Designing a minibinder for a PadR family regulator

How can a small helical protein grip a surface that mixes glycines, nonpolar side chains, tyrosines and lysines? This site on a PadR family transcriptional regulator from the Terrabacteria group poses that problem: a binder must cover greasy patches while supplying partners for the polar groups it hides from water.

The target sequence is: MQNEQIALTEAIYYTLLSLYEPLHGYGIMQKVEKMSEGRVILAAGTLYGALNNLLKKGWIEALPKSVNNRKKEYLITTQGKEIVEMELLRLQELIDNGMKIVESGGEK

The 72-residue binder starts as: NKIEEKVEKAAEELDEEDFEDYAFDLINEILMEEDDDDDDDDDDDDDEIERYFDRLFKYMIRKFRRIKRKKQ

Co-folded model of the target and the binder:
Amino acid sequence: MQNEQIALTEAIYYTLLSLYEPLHGYGIMQKVEKMSEGRVILAAGTLYGALNNLLKKGWIEALPKSVNNRKKEYLITTQGKEIVEMELLRLQELIDNGMKIVESGGEK
Amino acid sequence: NKIEEKVEKAAEELDEEDFEDYAFDLINEILMEEDDDDDDDDDDDDDEIERYFDRLFKYMIRKFRRIKRKKQ
């Protein structure tokens, strides 16, 4: 219901994407770097801020540690997935409108 | 200090990849406990906290690497 039109930062966007599977903090940093082919590198503090923000919003959850998994892991929630899907729609609109102008040489 | 003791103990048990996760989780736990209160007007200190996190994380990694080099 809360359909926010506020753009996600790249840190938030890639962190959410990385958490479609359970990951621990350092693993998130590595996966974001891989997804962006080295363009986006999350500093540890930036990731801390992103995780704290996402936890407060309910967009991710911290998984309980178990005897089989000593690392604290995070996972995207249903609400977080909805946010990503809304961001994808926003980005697609930007691409569509931008391509119309670029392809037409500014005709529209 | 307490962070140095934790780094020294962890260096005896962990390789670098596991230590990086340990360091992140340790700092995260410390800072999230202090930041557990619900404040609505708190944009002003987020950059400072993130920079502090980065400095402490880098410090722990440097200390860990120094310990491992001396034990080679």

The structures and binding outcomes here are all computed, not measured. Each step mutates the best design so far and is compared with it. Mutations always refer to the binder, whose second and third helices face the target.

What would you expect from N28A/M32D? Stronger predicted binding. In the second helix, A28 gives up asparagine's hydrogen bond to target Y74 but stays against target Y48. D32 trades methionine's contacts with target Y48, N52 and L55 for a hydrogen bond to Y48 and a salt bridge to target K72. An acid plausibly suits this polar edge, though neither mutation is isolated. Both carry forward.

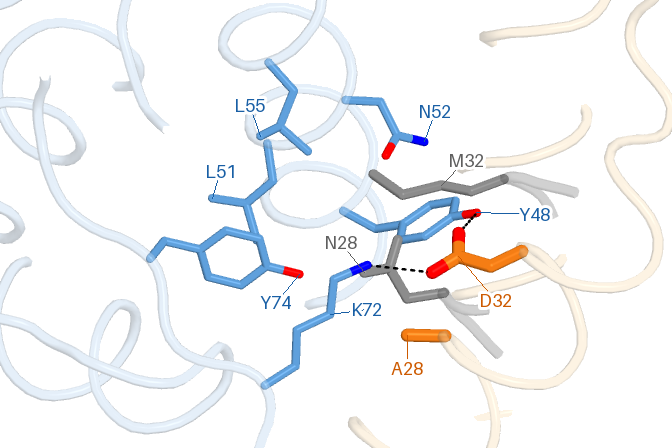
N28A/M32D near target Y48, N52, K72 and Y74, with old side chains in gray, new ones in orange and target residues in blue. Each close-up shows one of several predicted models, with close polar atoms joined by dashes; some don't hold up in repeat predictions, and the text doesn't count them.

Is predicted binding worse or better with F24V/E50Q/D54Y? Far worse, and the variant cannot be placed reliably. Binder F24 had covered target G25, M29, A44 and L47, a patch valine is probably too short to fill. On the third helix, E50 had rested on target G45 and G49, while D54 had hydrogen-bonded to the backbone of target A44 and G45. Any of these changes could contribute.

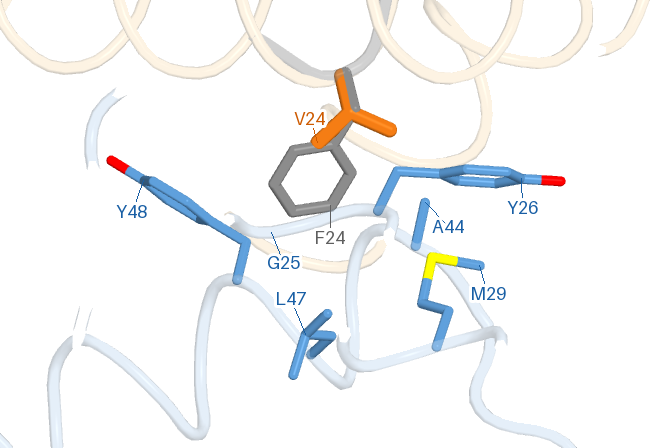
F24V, laid onto the earlier design's pose, near target G25, M29, A44 and L47.

Is E17Y/L31K beneficial, detrimental or neutral? Highly detrimental in the prediction, with no trustworthy bound arrangement. Binder E17 had only grazed target Q30, whereas L31 had leaned on target Y48. Putting a charge at that nonpolar contact may be costly, but the new tyrosine could share the blame.

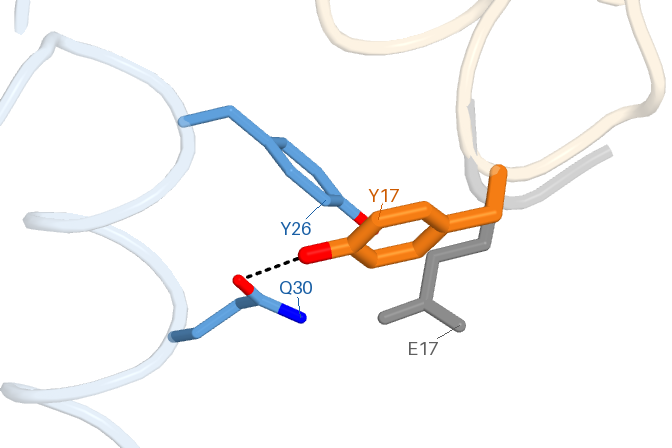
E17Y near target Y26 and Q30.

What should happen with D21E/F57L? Expect roughly unchanged binding. The longer E21 keeps its salt bridge to target K71 and adds a hydrogen bond to target H24, while L57 largely withdraws from target A44. A gain may offset a loss, or both may matter little. Neither is kept.

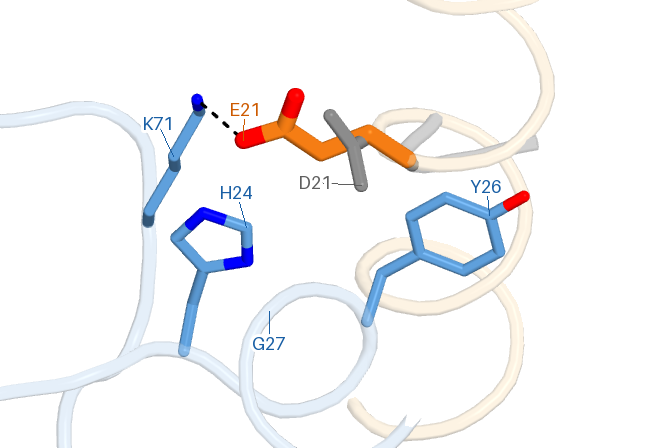
D21E near target H24, Y26 and K71.

Does E20K/D21N make binding worse or better? Better, the model predicts. K20 lies against target Y26, here without glutamate's hydrogen bond. N21 gives up the salt bridge to target K71 but hydrogen-bonds to target H24. Reducing the negative charge on this acidic helix may help, as may an amide that both donates and accepts hydrogen bonds. The pair joins the best design so far.

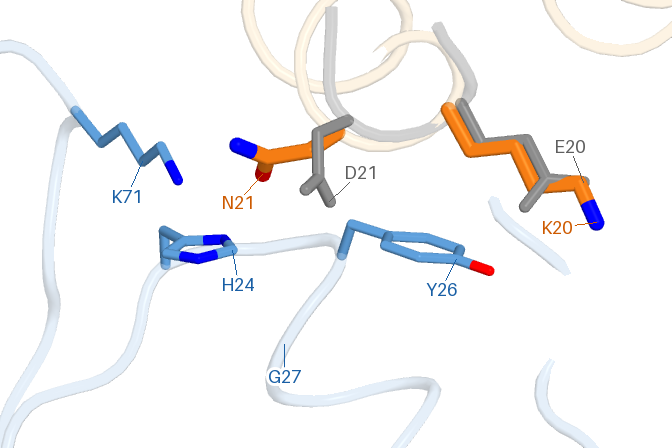
E20K/D21N near target H24, Y26 and K71.

How would you label I27T/D35L/F57W? Beneficial, as predicted. Where phenylalanine reached only target A44, W57 also spans target Y26 and M29, and binder N21 gains a bond to the Y26 backbone. Position 27 makes no lasting contact either way, and L35, in a loop, loses aspartate's hydrogen bond to target Y48. The broader ring is the likeliest contributor, though it is not tested alone. All three carry forward.

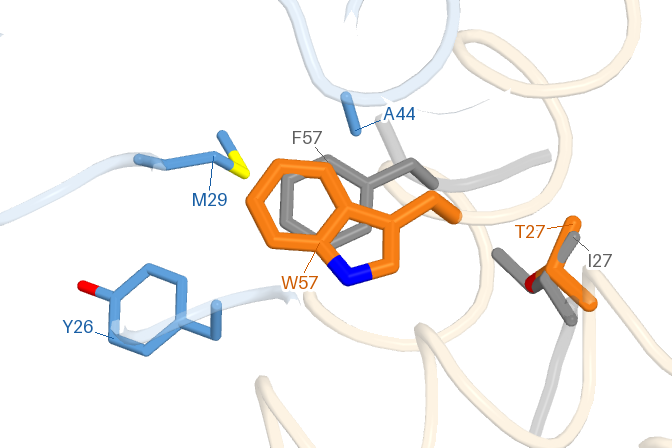
I27T/F57W with target Y26, M29 and A44.

What would you expect from D54N/F64Y? About the same predicted binding. N54 preserves the hydrogen bonds to the backbone of target A44 and G45, suggesting that a short polar group matters more here than charge. Binder position 64 stays off the interface. The best design so far stands.

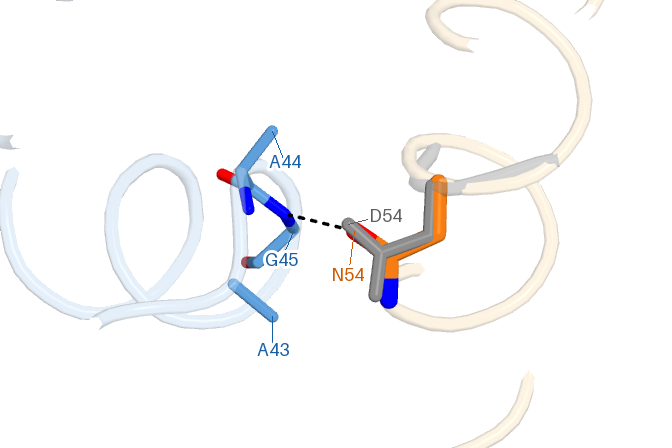
D54N near target A43, A44 and G45.

Is binding worse or better with L31V/E50A? Neither, by prediction. V31 still meets target Y48, and A50 keeps contact with target G45 while losing G49. Both positions seem to tolerate smaller side chains, but the pair is not adopted.

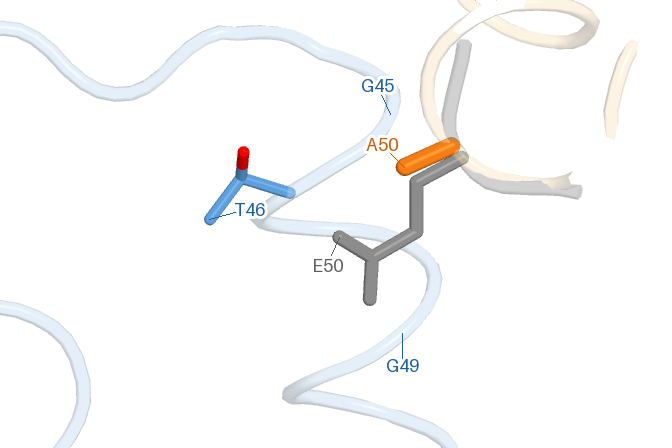
E50A near target G45, T46 and G49.

Is F24Y/L31I beneficial, detrimental or neutral? It is predicted to be detrimental. I31 still touches target Y48. Binder Y24 hydrogen-bonds to that residue's backbone but loses phenylalanine's packing against target Y48 and L51. Elsewhere, binder D18, K20 and N21 lose polar links to target K71, Y26 and G25, respectively. The added hydroxyl may fit poorly in this nonpolar patch.

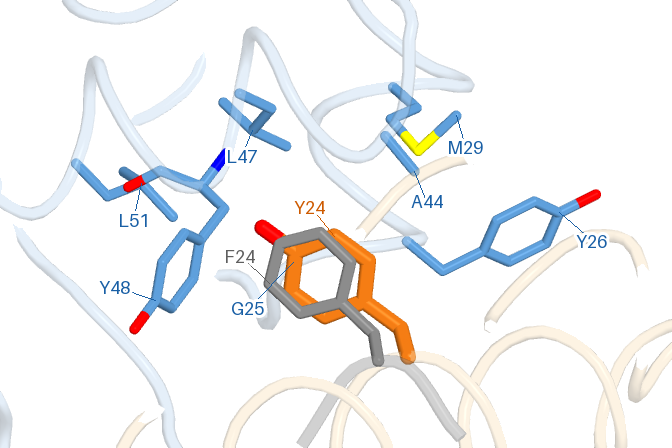
F24Y among target G25, M29, A44, L47, Y48 and L51.

What should follow from D42E/D54N/K58F? Little change in predicted binding. Binder positions 42 and 58 form no persistent target contacts, and N54 again holds the backbone of target A44 and G45. The same links from binder D18, K20 and N21 disappear, so their loss need not signal a penalty. Nothing carries forward.

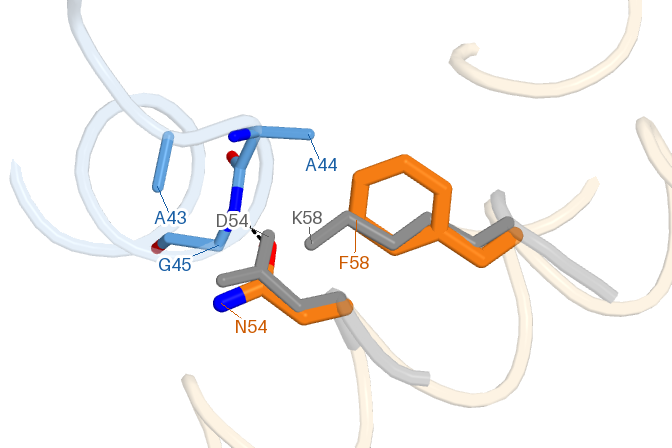
D54N/K58F with target A43, A44 and G45.

Does E17L/D18Q/D32W leave binding worse or better? Far worse, according to the model. Three acids leave the second helix. L17 swaps a hydrogen bond to target Q30 for contact with target Y26, Q18 loses the salt bridge to target K71, and W32 only skims target Y48, where aspartate made a hydrogen bond. The combined loss of polar partners is a plausible cause.

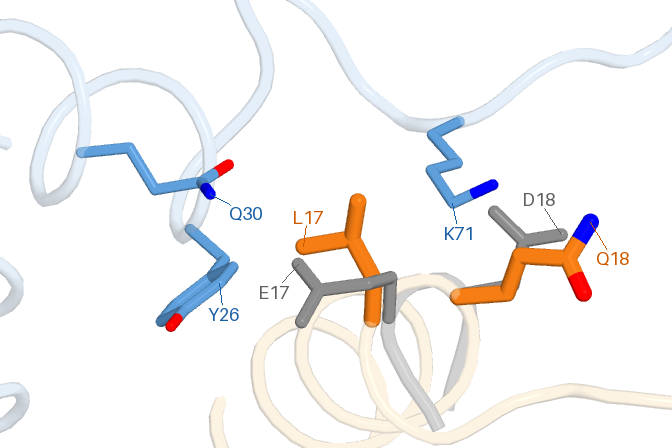
E17L/D18Q near target Y26, Q30 and K71.

Which label fits D25S/I49V/D54Y? Strongly detrimental, in the prediction. S25 retains the hydrogen bond to the backbone of target K72, and V49 makes firmer contact with target Y48. Y54, however, loses the bonds to target A44 and G45. A bulky ring probably cannot replace a short polar group there, which also fits the earlier result with D54Y.

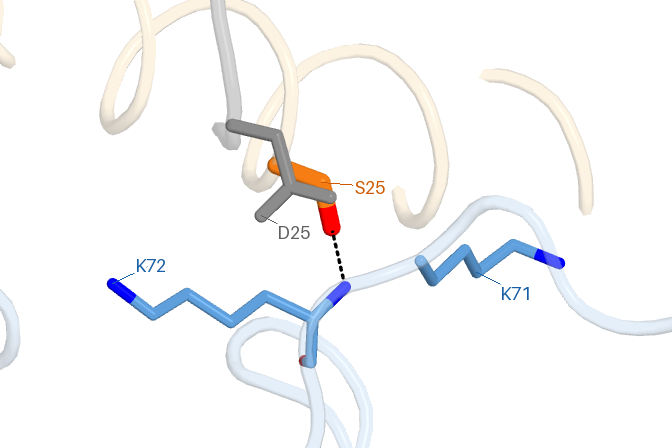
D25S near target K71 and K72.

What would you expect from D25L/L31I? Weaker predicted binding. I31 stays against target Y48. L25 lies along target R70, K71 and K72 but cannot hydrogen-bond to the K72 backbone. Binder E13 gains a salt bridge to R70, while binder D18 loses its own to K71 and N21 loses its backbone bonds. This basic target loop appears to prefer a polar partner.

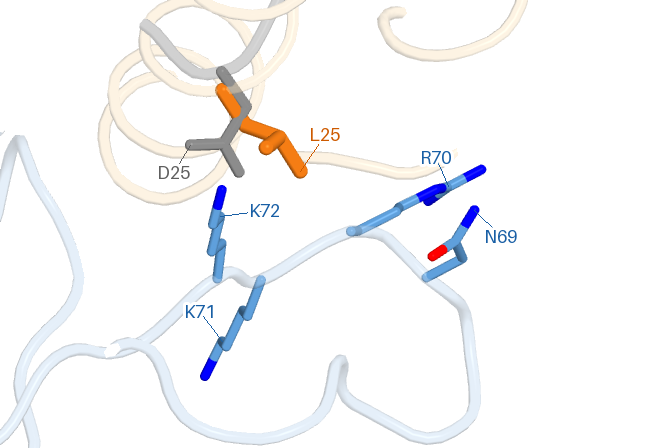
D25L beside target N69, R70, K71 and K72.

Is predicted binding worse or better with L35F/E50Q? Essentially unchanged. Binder position 35 goes from brushing target Y48 to no lasting contact. Q50 covers target G45 and G49 as glutamate did, so the charge seems dispensable. Neither mutation is retained.

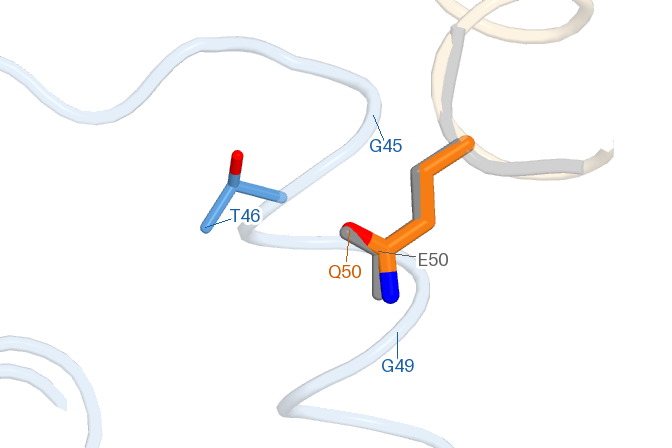
E50Q near target G45, T46 and G49.

Is D25I/E50Q beneficial, detrimental or neutral? Detrimental, the model suggests. I25 touches target K71 and K72 but forfeits the backbone hydrogen bond, and Q50 now reaches only target G45. Since E50Q was tolerated in the previous step, suspicion falls on another nonpolar residue at position 25.

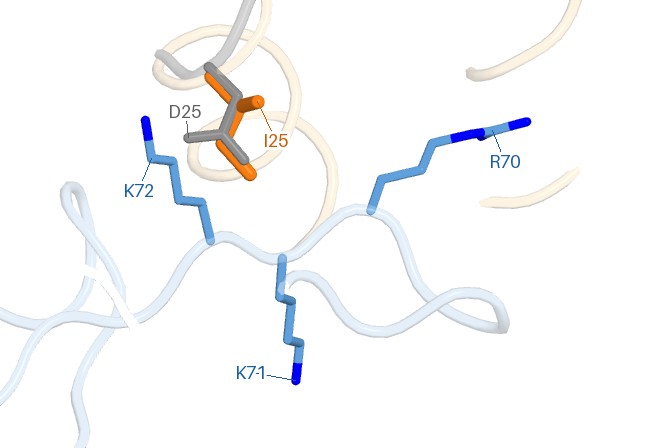
D25I beside target R70, K71 and K72.

What should happen with D25Q/E50N/D54L? Expect much weaker binding. Q25 keeps the bond to the target K72 backbone, and N50 still meets target G45. L54 has no polar group to offer the backbone of target A44 and G45, and scarcely reaches them. That loss is the leading suspect, although the other mutations may add to it.

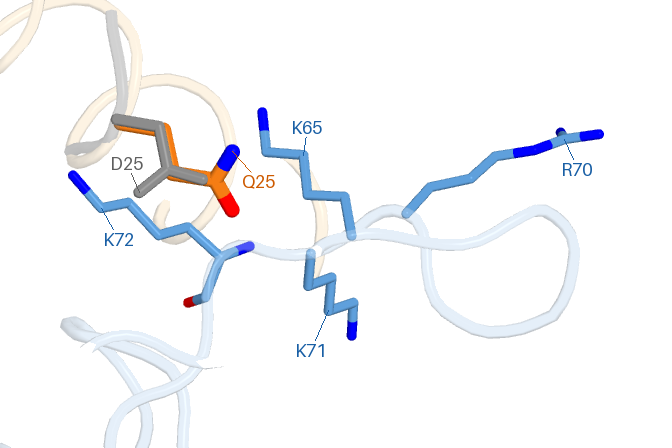
D25Q near target K65, R70, K71 and K72.

Does F24Y/E50A make binding worse or better? Predicted binding is worse. Binder Y24 again trades packing against target Y48 and L51 for a backbone hydrogen bond, while A50 touches only target G45. E50A was tolerated earlier, and tyrosine has now fared poorly with two different companions, which points to its hydroxyl.

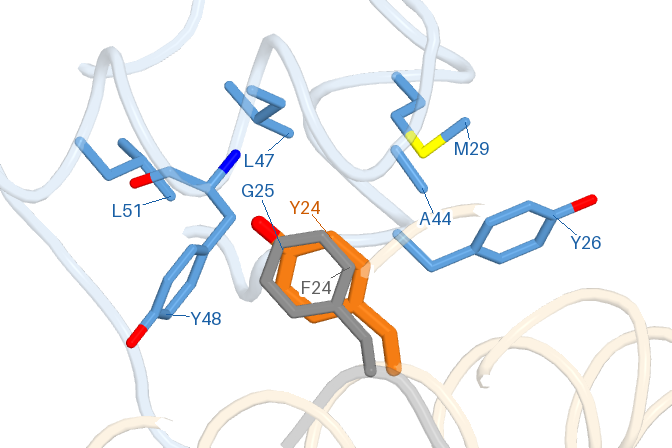
F24Y near target G25, M29, A44, L47, Y48 and L51.

How would you label F24E/D25E? Highly detrimental, as modeled. E25 keeps the bond to the target K72 backbone and adds a salt bridge to target K65. E24, though, makes only glancing contact with target G25, L47 and L51. Replacing a well-covered aromatic ring with a charge probably costs far more than the new bridge returns.

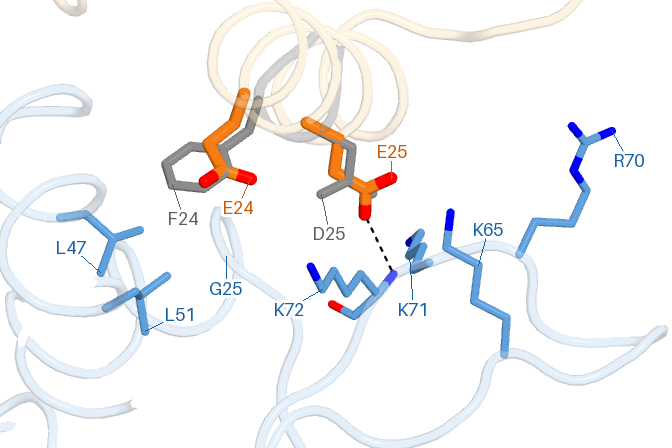
F24E/D25E near target G25, L47, L51, K65 and K72.

The best design overall comes from the sixth step and carries E20K/D21N/I27T/N28A/M32D/D35L/F57W. It is predicted to bind far better than the start, with a confidently modeled interface.

Its sequence is: NKIEEKVEKAAEELDEEDFKNYAFDLTAEILDEELDDDDDDDDDDDDEIERYFDRLWKYMIRKFRRIKRKKQ

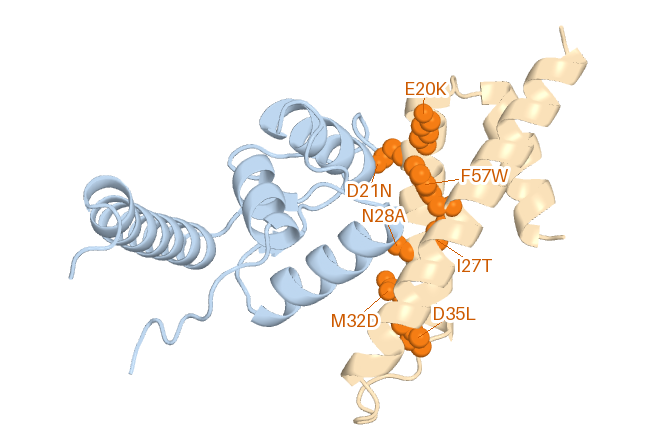
The final complex, with the target in pale blue, the binder in pale orange and side chains that differ from the start as orange spheres.

The predictions favor an aromatic center surrounded by well-placed polar groups. Phenylalanine at binder position 24 covers the patch formed by target G25, M29, A44, L47, Y48 and L51. Tryptophan at 57 spans target Y26, M29 and A44, while binder F53, never varied, covers A44, G45 and Y48. Nonpolar residues at 28 and 31 also rest against target Y48.

Around that center, the favored design uses aspartate at 54 for the backbone of target A44 and G45, with asparagine a tolerated substitute. It places aspartate at 25 for the target K72 backbone, aspartate at 32 for target Y48, and lysine and asparagine at 20 and 21 for the region from target H24 to Y26. Binder E17 and D18 pair with target Q30 and K71, while positions 35 and 50 appear more forgiving.

Although the mutations always come in groups, the predictions argue against replacing binder F24 with valine, tyrosine or glutamate, putting nonpolar residues at 25, or putting bulky ones at 54. More tentatively, they disfavor lysine at 31 and removing the acids at 17, 18 and 32 together.